The target is a non-specific lipid-transfer protein from the Malvoideae, a subfamily of the mallows. The site is a mostly helical surface where aliphatic side chains lie among small and polar residues.

Target sequence: MFKLINILTILVLLTFSSEIADAAPPCQEVIVSITPCLSFIKGQPDPAPGCCSGAKGLAKQANTKLDRQGICECLKGVLPKIGPYDPKRFPLIAQKCGINTLIPPISATTDCTKV

The binder is a nanobody (VHH), starting from this sequence: AVQLQASGGGFVQPGGSLRLSCAASGFTSNDILAGWFRQAPGKEREFVSAIIGAFDIAYYADSVKGRFTISRDNSKNTVYLQMNSLRAEDTATYYCARKLDDSFFNPRSSSDYDVWGQGTQVTVSS

Co-folded model of the target and the binder:
């Protein structure tokens, strides 16, 4: 067995910390998960069934602070593209979909280091 | 009823370009997800590209990344697929599709699309 395994293990550990910091769900997957929520975020009275399914999926992937920060930063970056919406409706998704994780209001001013 | 018309296919030499169009007619309340799929003879239908219009975010199969670009024109209710650097393996019937409701979806999964066009043939040959 070559010693290449030891070098690869060290490289994996160094990149593992970086990849875990970047290993929150890719923003493209976050966007897929939240897209069914757009009608609710913009004012419909109840989340669509797809919204609750997507939000539950994201909550399962938000196990660490870094995961939650990555999701938060993704949403801050993409939500301005959809026009006017109510940031306070994000906590209501958790309430209405039966998700025990607190979701903060998400706007351009949200401090994603505090999630 | 919503109907999709795919067009712009044809014969092209390797390295060439084509632009496919997918015009929607009938009532559409939202253009949440639009996609392109293709099927070569004797093969299963495969994902090519999709766009989530609200976010202007595109998805591509690995085999077409960097060569194909999906876009849309809301004023014409039309989705486009610009295909550059075409190869023989791109030969297929190309189908466009749309998702009409707010259910959960995977943009790469053909079963998550509700309405399909008839297809347009693309043939890449010397």
């Amino acid at each position: 067995m070559f010693k290449l395994i030891n070098i690869l293990t060290i490289l994996v550990l160094l990149t593992f910390s970086s990849e875990i910091a970047d290993a929150a769900p890719p923003c493209q997957e976050v966007i897929v998960s939240i897209t069914p929520c757009l009608s609710f975020i913009k004012g419909q009275p109840d989340p669509a069934p797809g919204c609750c399914s997507g939000a539950k999926g994201l909550a399962k992937q938000a196990n660490t602070k870094l995961d939650r920060q990555g999701i938060c930063e993704c949403l801050k970056g993409v939500l301005p593209k959809i026009g006017p919406y109510d940031p306070k409706r994000f906590p209501l998704i958790a309430q209405k979909c039966g998700i025990n994780t607190l979701i903060p209001p998400i706007s351009a001013t949200t401090d994603c280091t505090k999630v | 009823a919503v109907q999709l018309q795919a067009s712009g296919g044809g014969f092209v030499q390797p390295g060439g370009s084509l632009r496919l169009s997918c015009a929607a007619s009938g009532f559409t309340s939202n253009d949440i997800l639009a996609g392109w799929f293709r099927q070569a003879p004797g093969k299963e239908r495969e994902f090519v590209s999709a766009i989530i219009g609200a976010f202007d975010i595109a998805y591509y199969a690995d085999s077409v990344k960097g060569r194909f670009t999906i876009s849309r024109d809301n004023s014409k209710n039309t989705v486009y697929l610009q295909m550059n650097s075409l190869r023989a393996e791109d030969t297929a019937t190309y189908y466009c599709a749309r998702k009409l409701d707010d259910s959960f979806f995977n943009p790469r999964s053909s079963s998550d699309y509700d309405v399909w066009g008839q297809g347009t043939q693309v043939t890449v040959s010397s």

Numbering runs sequentially along each chain, without an antibody scheme. On the target, the site takes in a helical stretch from Q28 to S39, a patch around A48 and G50, and another from V78 to I82. Everything said here about structures and binding is computed, and none of it is measured. Each mutant is compared with the parent, meaning the best design so far.

Q: What does A58S do in the binder's CDR2?

A: The swap is predicted to be tolerated, with no real gain, so the parent stays. Binder A58 hydrogen-bonds to target Q28 through its backbone, and S58 does the same. A main-chain bond needs no particular side chain, which probably explains why the added hydroxyl matters so little.

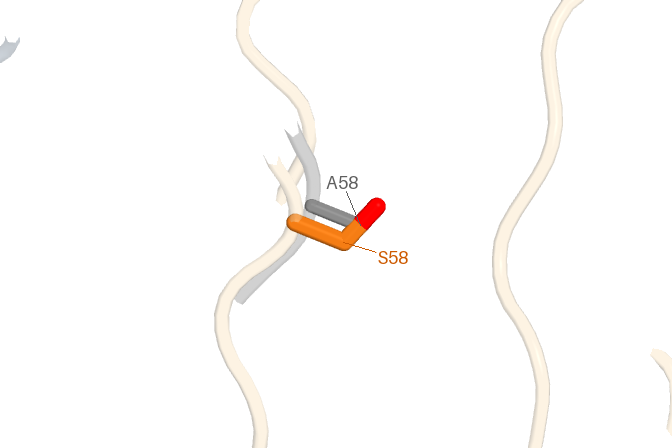
A58S, with no target residue near enough to draw, in the colours used for the close-ups: old side chain gray, new one orange, and any target residues blue. Only one of the repeated predictions is pictured each time, with dashes for its possible hydrogen bonds; only those that persist from model to model count as bonds in the text.

Q: How does the binder fare with D31T + F104Y, in CDR1 and CDR3?

A: The pair is computed to be favorable, and this mutant becomes the parent. Binder position 31 has no lasting contact with the target as either aspartate or threonine. Binder F104 rests against target G54, while Y104, with its extra hydroxyl, reaches S53 as well. That broader contact may help, but the swaps come together and neither can take the credit alone.

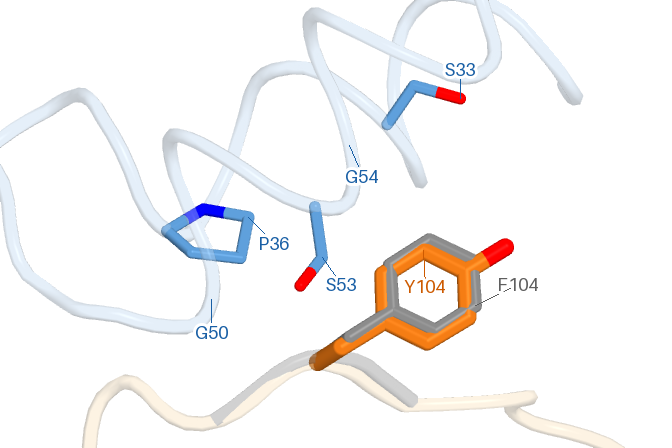
F104Y, shown with target S33, P36, G50, S53 and G54.

Q: What happens when CDR3 takes D102S + Y104L?

A: This mutant is predicted to be damaging and is set aside. In the parent, binder D102 hydrogen-bonds to target S39 and lies against A48, while binder Y104 covers target S53 and G54. The mutant cannot be placed reliably on the target, so its contacts are unknown. Serine is shorter than aspartate and uncharged, so it might lose the bond to S39, though the leucine could also contribute.

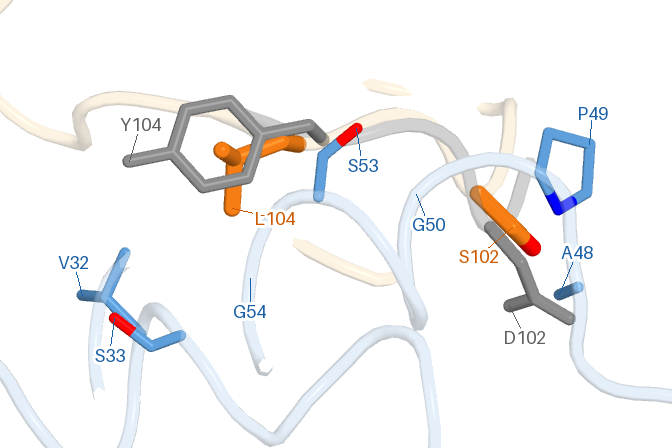
D102S + Y104L, with target residues including A48, G50, S53 and G54.

Q: And K99R, which exchanges one positive CDR3 side chain for another?

A: It is computed to be strongly unfavorable, and the parent keeps its lysine. Binder K99 has no persistent contact with the target, and the arginine mutant yields no trustworthy complex, so contacts do not explain the loss. One possibility is that the bulkier guanidinium group disturbs the shape of CDR3.

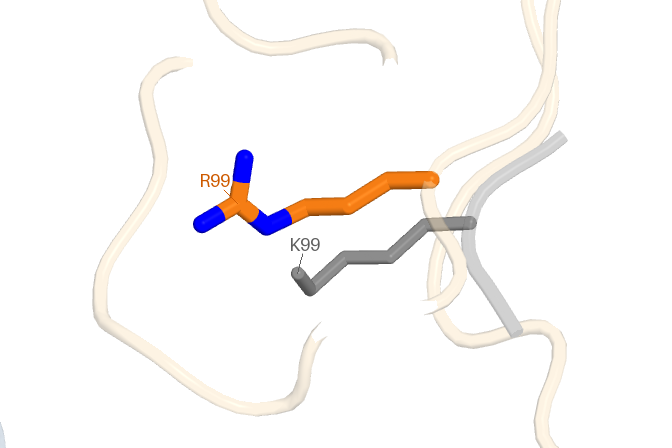
K99R, with no target residue close enough to be drawn.

Q: What comes of I57S in CDR2?

A: The swap is predicted to be highly advantageous, giving a new parent. Binder I57 sits against target I31, and so does S57, so the gain does not come from a new partner for this residue. A reasonable inference is that space is tight, and that a small side chain lets the loop settle better than a branched, bulky one.

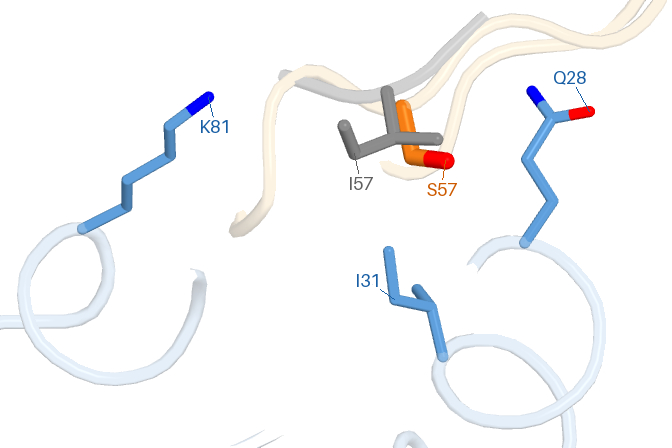
I57S beside target Q28, I31 and K81.

Q: How do the neighboring CDR3 swaps D102I + S103Y turn out?

A: Together they are predicted to be severely damaging, and neither is kept. In this parent, binder D102 lies against target P36 and A48, hydrogen-bonds to S39, and shares a backbone-to-backbone hydrogen bond with G50. Binder S103 only grazes target P36 and G50. No dependable arrangement emerges for the mutant. Isoleucine has no side-chain group for hydrogen bonding, and tyrosine adds bulk where the chains run close, so either or both could be responsible.

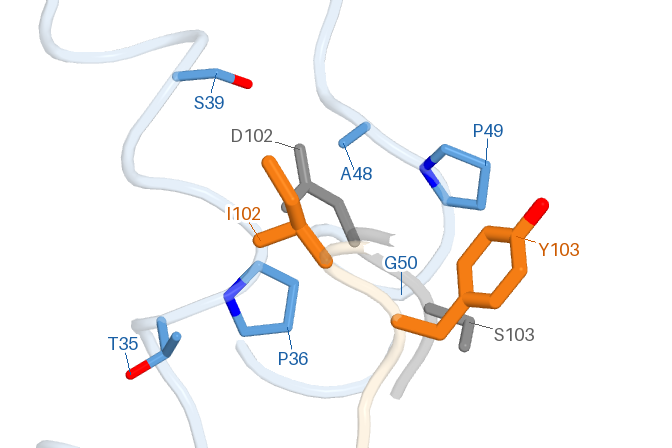
D102I + S103Y, with target residues including P36, S39, A48 and G50.

Q: What is the effect of F55S + Y104F, in CDR2 and CDR3?

A: The combination is computed to be very unfavorable, leaving the parent in place. Binder F55 nestles among target I31, I34, L38, V78 and I82, and binder Y104 meets target S53 and G54. Where the mutant would sit is uncertain. Losing an aromatic ring from such a hydrophobic patch seems the likelier cause, since Y104F merely restores the starting residue, but this mutant does not separate the two.

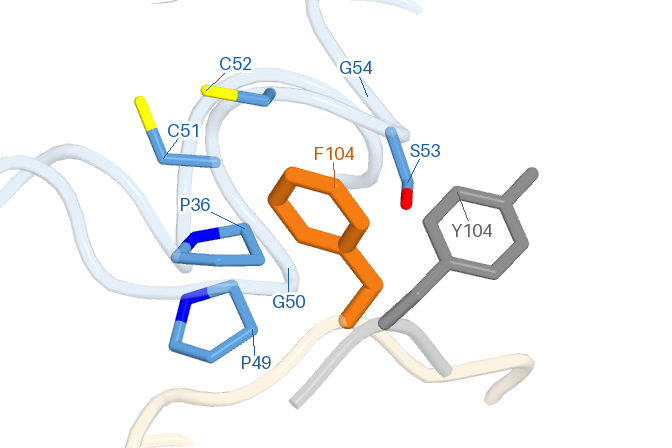
Y104F, with the mutant laid onto the parent's pose, near target residues including P36, G50, S53 and G54.

Q: What about Y104S on its own?

A: This swap is computed to be favorable and is carried into the new parent. Where binder Y104 leans on target S53 and G54, S104 only brushes P36, G50 and S53. The design therefore improves while contact at this position gets lighter. Perhaps this surface of small residues offers a ring no real pocket, and a compact polar side chain is easier to accommodate.

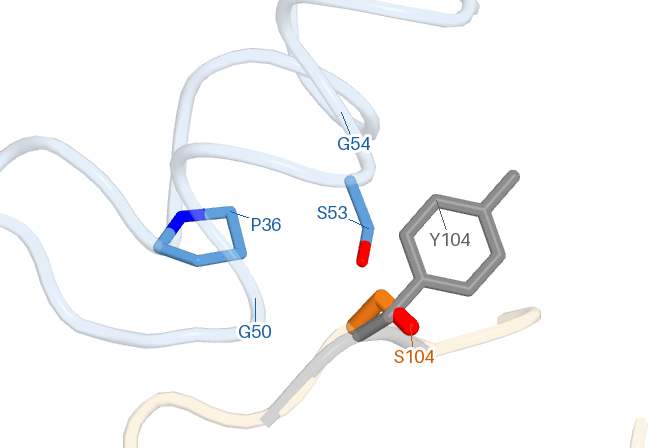
Y104S, shown with target P36, G50, S53 and G54.

Q: How does the design respond to Y59Q in CDR2?

A: Glutamine here is predicted to be very damaging, so the tyrosine stays. Binder Y59 hydrogen-bonds to the backbone of target Q28 and presses against Q28 and V32. Q59 loses that bond and makes only glancing contact with those residues. Although glutamine can form hydrogen bonds, it apparently cannot replace a rigid ring that both covers the helix and holds a hydroxyl in position.

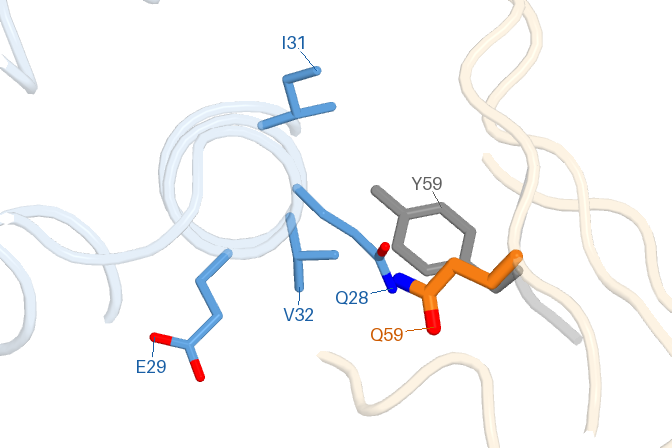
Y59Q beside target Q28, E29, I31 and V32.

Q: What if the binder carries Y59Q + S104L?

A: This mutant is computed to be strongly unfavorable and is dropped. Binder Q59 now rests on target Q28, but it lacks the tyrosine's hydrogen bond and its contact with V32. Binder L104 lies against target S53 and G54, replacing the light touch of serine. Y59Q alone already causes a large loss, so the most that can be said of leucine is that it does not make up for it.

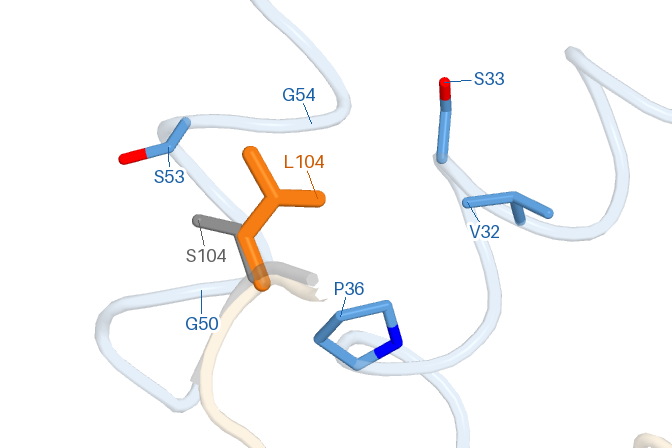
S104L, with target residues including P36, G50, S53 and G54.

Q: Where does S57N leave the design?

A: The swap is predicted to be severely damaging, and the parent retains serine. Binder S57 touches target I31, whereas the asparagine mutant has no reliable placement from which to read contacts. Asparagine is also polar but is larger, which suggests that polarity alone is not enough here and that small size matters.

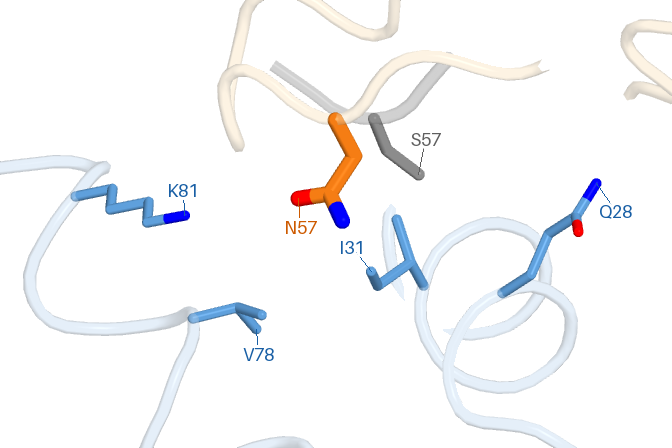
S57N, shown with target Q28, I31, V78 and K81.

Q: What does G53P do in the binder's CDR2?

A: Proline is predicted to be tolerated, ranking about level with the parent, which is unchanged. Neither residue at binder position 53 keeps up a contact with the target. Proline restricts the backbone far more than glycine does, so the modelled loop seems not to depend on glycine's freedom at this spot.

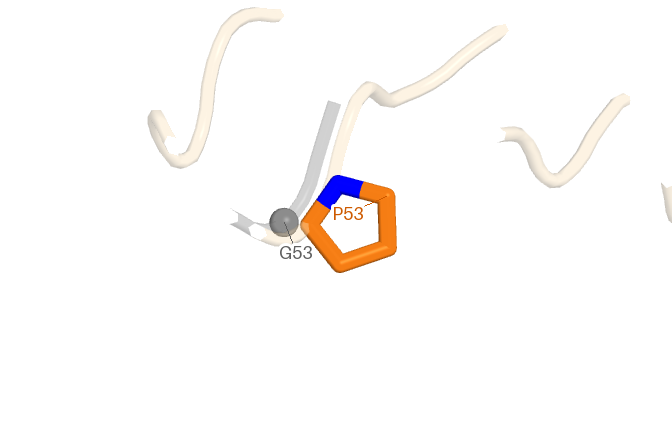
G53P in the binder, with no target residue near enough to show.

Q: How does A34S in the binder's CDR1 compare?

A: It is computed to be neutral and is not carried forward. Binder position 34 has no stable contact with the target before or after. Adding a hydroxyl is a small change, and the nanobody presumably has room for it.

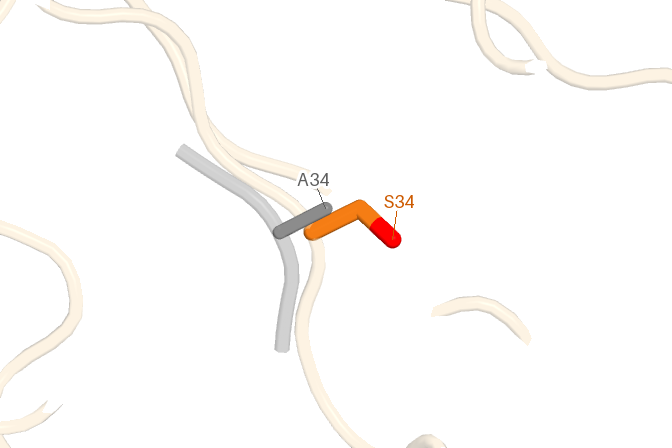
A34S in the binder, with no target residue within drawing range.

Q: What follows from S29D, which adds a negative charge to the binder's CDR1?

A: The charge is predicted to be tolerated but brings no clear benefit, so the parent stands. Neither S29 nor D29 of the binder engages the target consistently, which fits a position with little influence on the interface.

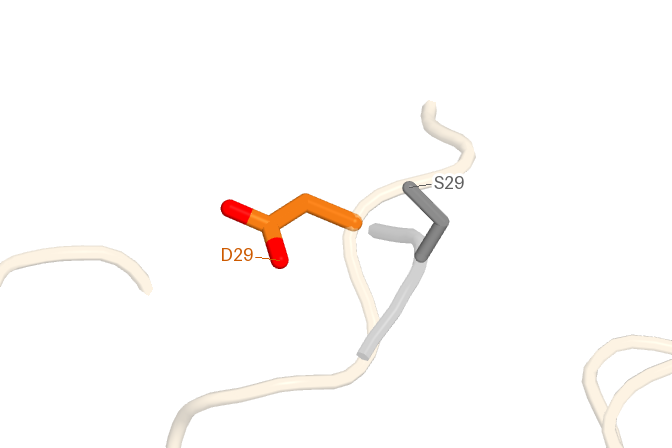
S29D in the binder, with no target residue close enough to appear.

Q: What happens with S57I, now that binder position 104 is serine?

A: Restoring isoleucine is computed to be highly unfavorable, and S57 stays. Both side chains contact target I31, so the contacts again do not explain the difference. The result mirrors I57S in a different background and, together with S57N, supports the inference that this position has little room to spare.

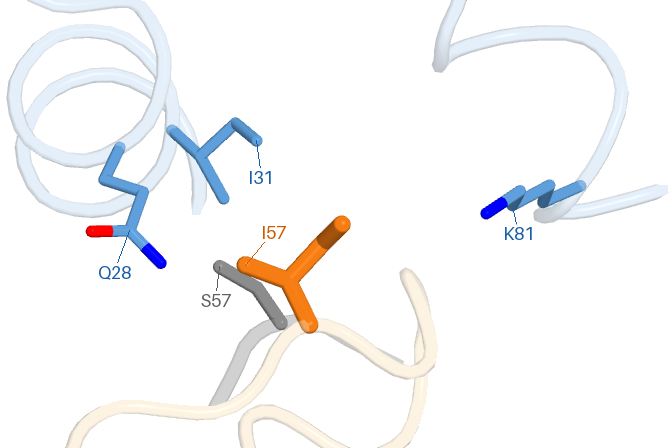
S57I beside target Q28, I31 and K81.

The best design overall is the parent produced by Y104S. It differs from the start by D31T + I57S + F104S, ranks far above it in the predictions, and has a confidently modelled interface.

Its sequence is: AVQLQASGGGFVQPGGSLRLSCAASGFTSNTILAGWFRQAPGKEREFVSAIIGAFDSAYYADSVKGRFTISRDNSKNTVYLQMNSLRAEDTATYYCARKLDDSSFNPRSSSDYDVWGQGTQVTVSS

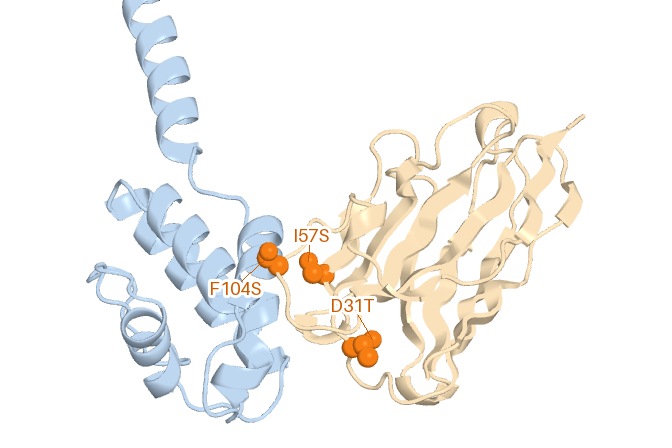
The whole final complex, with the target pale blue, the binder pale orange, and the side chains that differ from the start as orange spheres.

Against this target, the predictions favor a binder that covers the hydrophobic face of the helices with aromatic and aliphatic side chains. In the final model, binder F55 sits among target I31, T35, L38, V78 and I82, while binder Y59 covers target Q28 and V32 and hydrogen-bonds to the Q28 backbone. The case for tyrosine at 59 rests on a single swap, and that for phenylalanine at 55 on its contacts and a double mutant. Binder I32, I52, F105 and P107 complete the packing around target V32, T35 and P36, although no mutant tests them. Binder position 58 bonds to target Q28 through its backbone and accepts alanine or serine.

Beside these larger residues, the predictions favor small ones: serine at binder position 57, next to target I31, and serine over tyrosine at binder position 104. They also support keeping binder K99 and, less certainly, D102 near target A48, which is only ever changed alongside another swap. What they disfavor is isoleucine or asparagine at 57, glutamine at 59, arginine at 99, and the paired swaps that remove the ring at 55 or the aspartate at 102.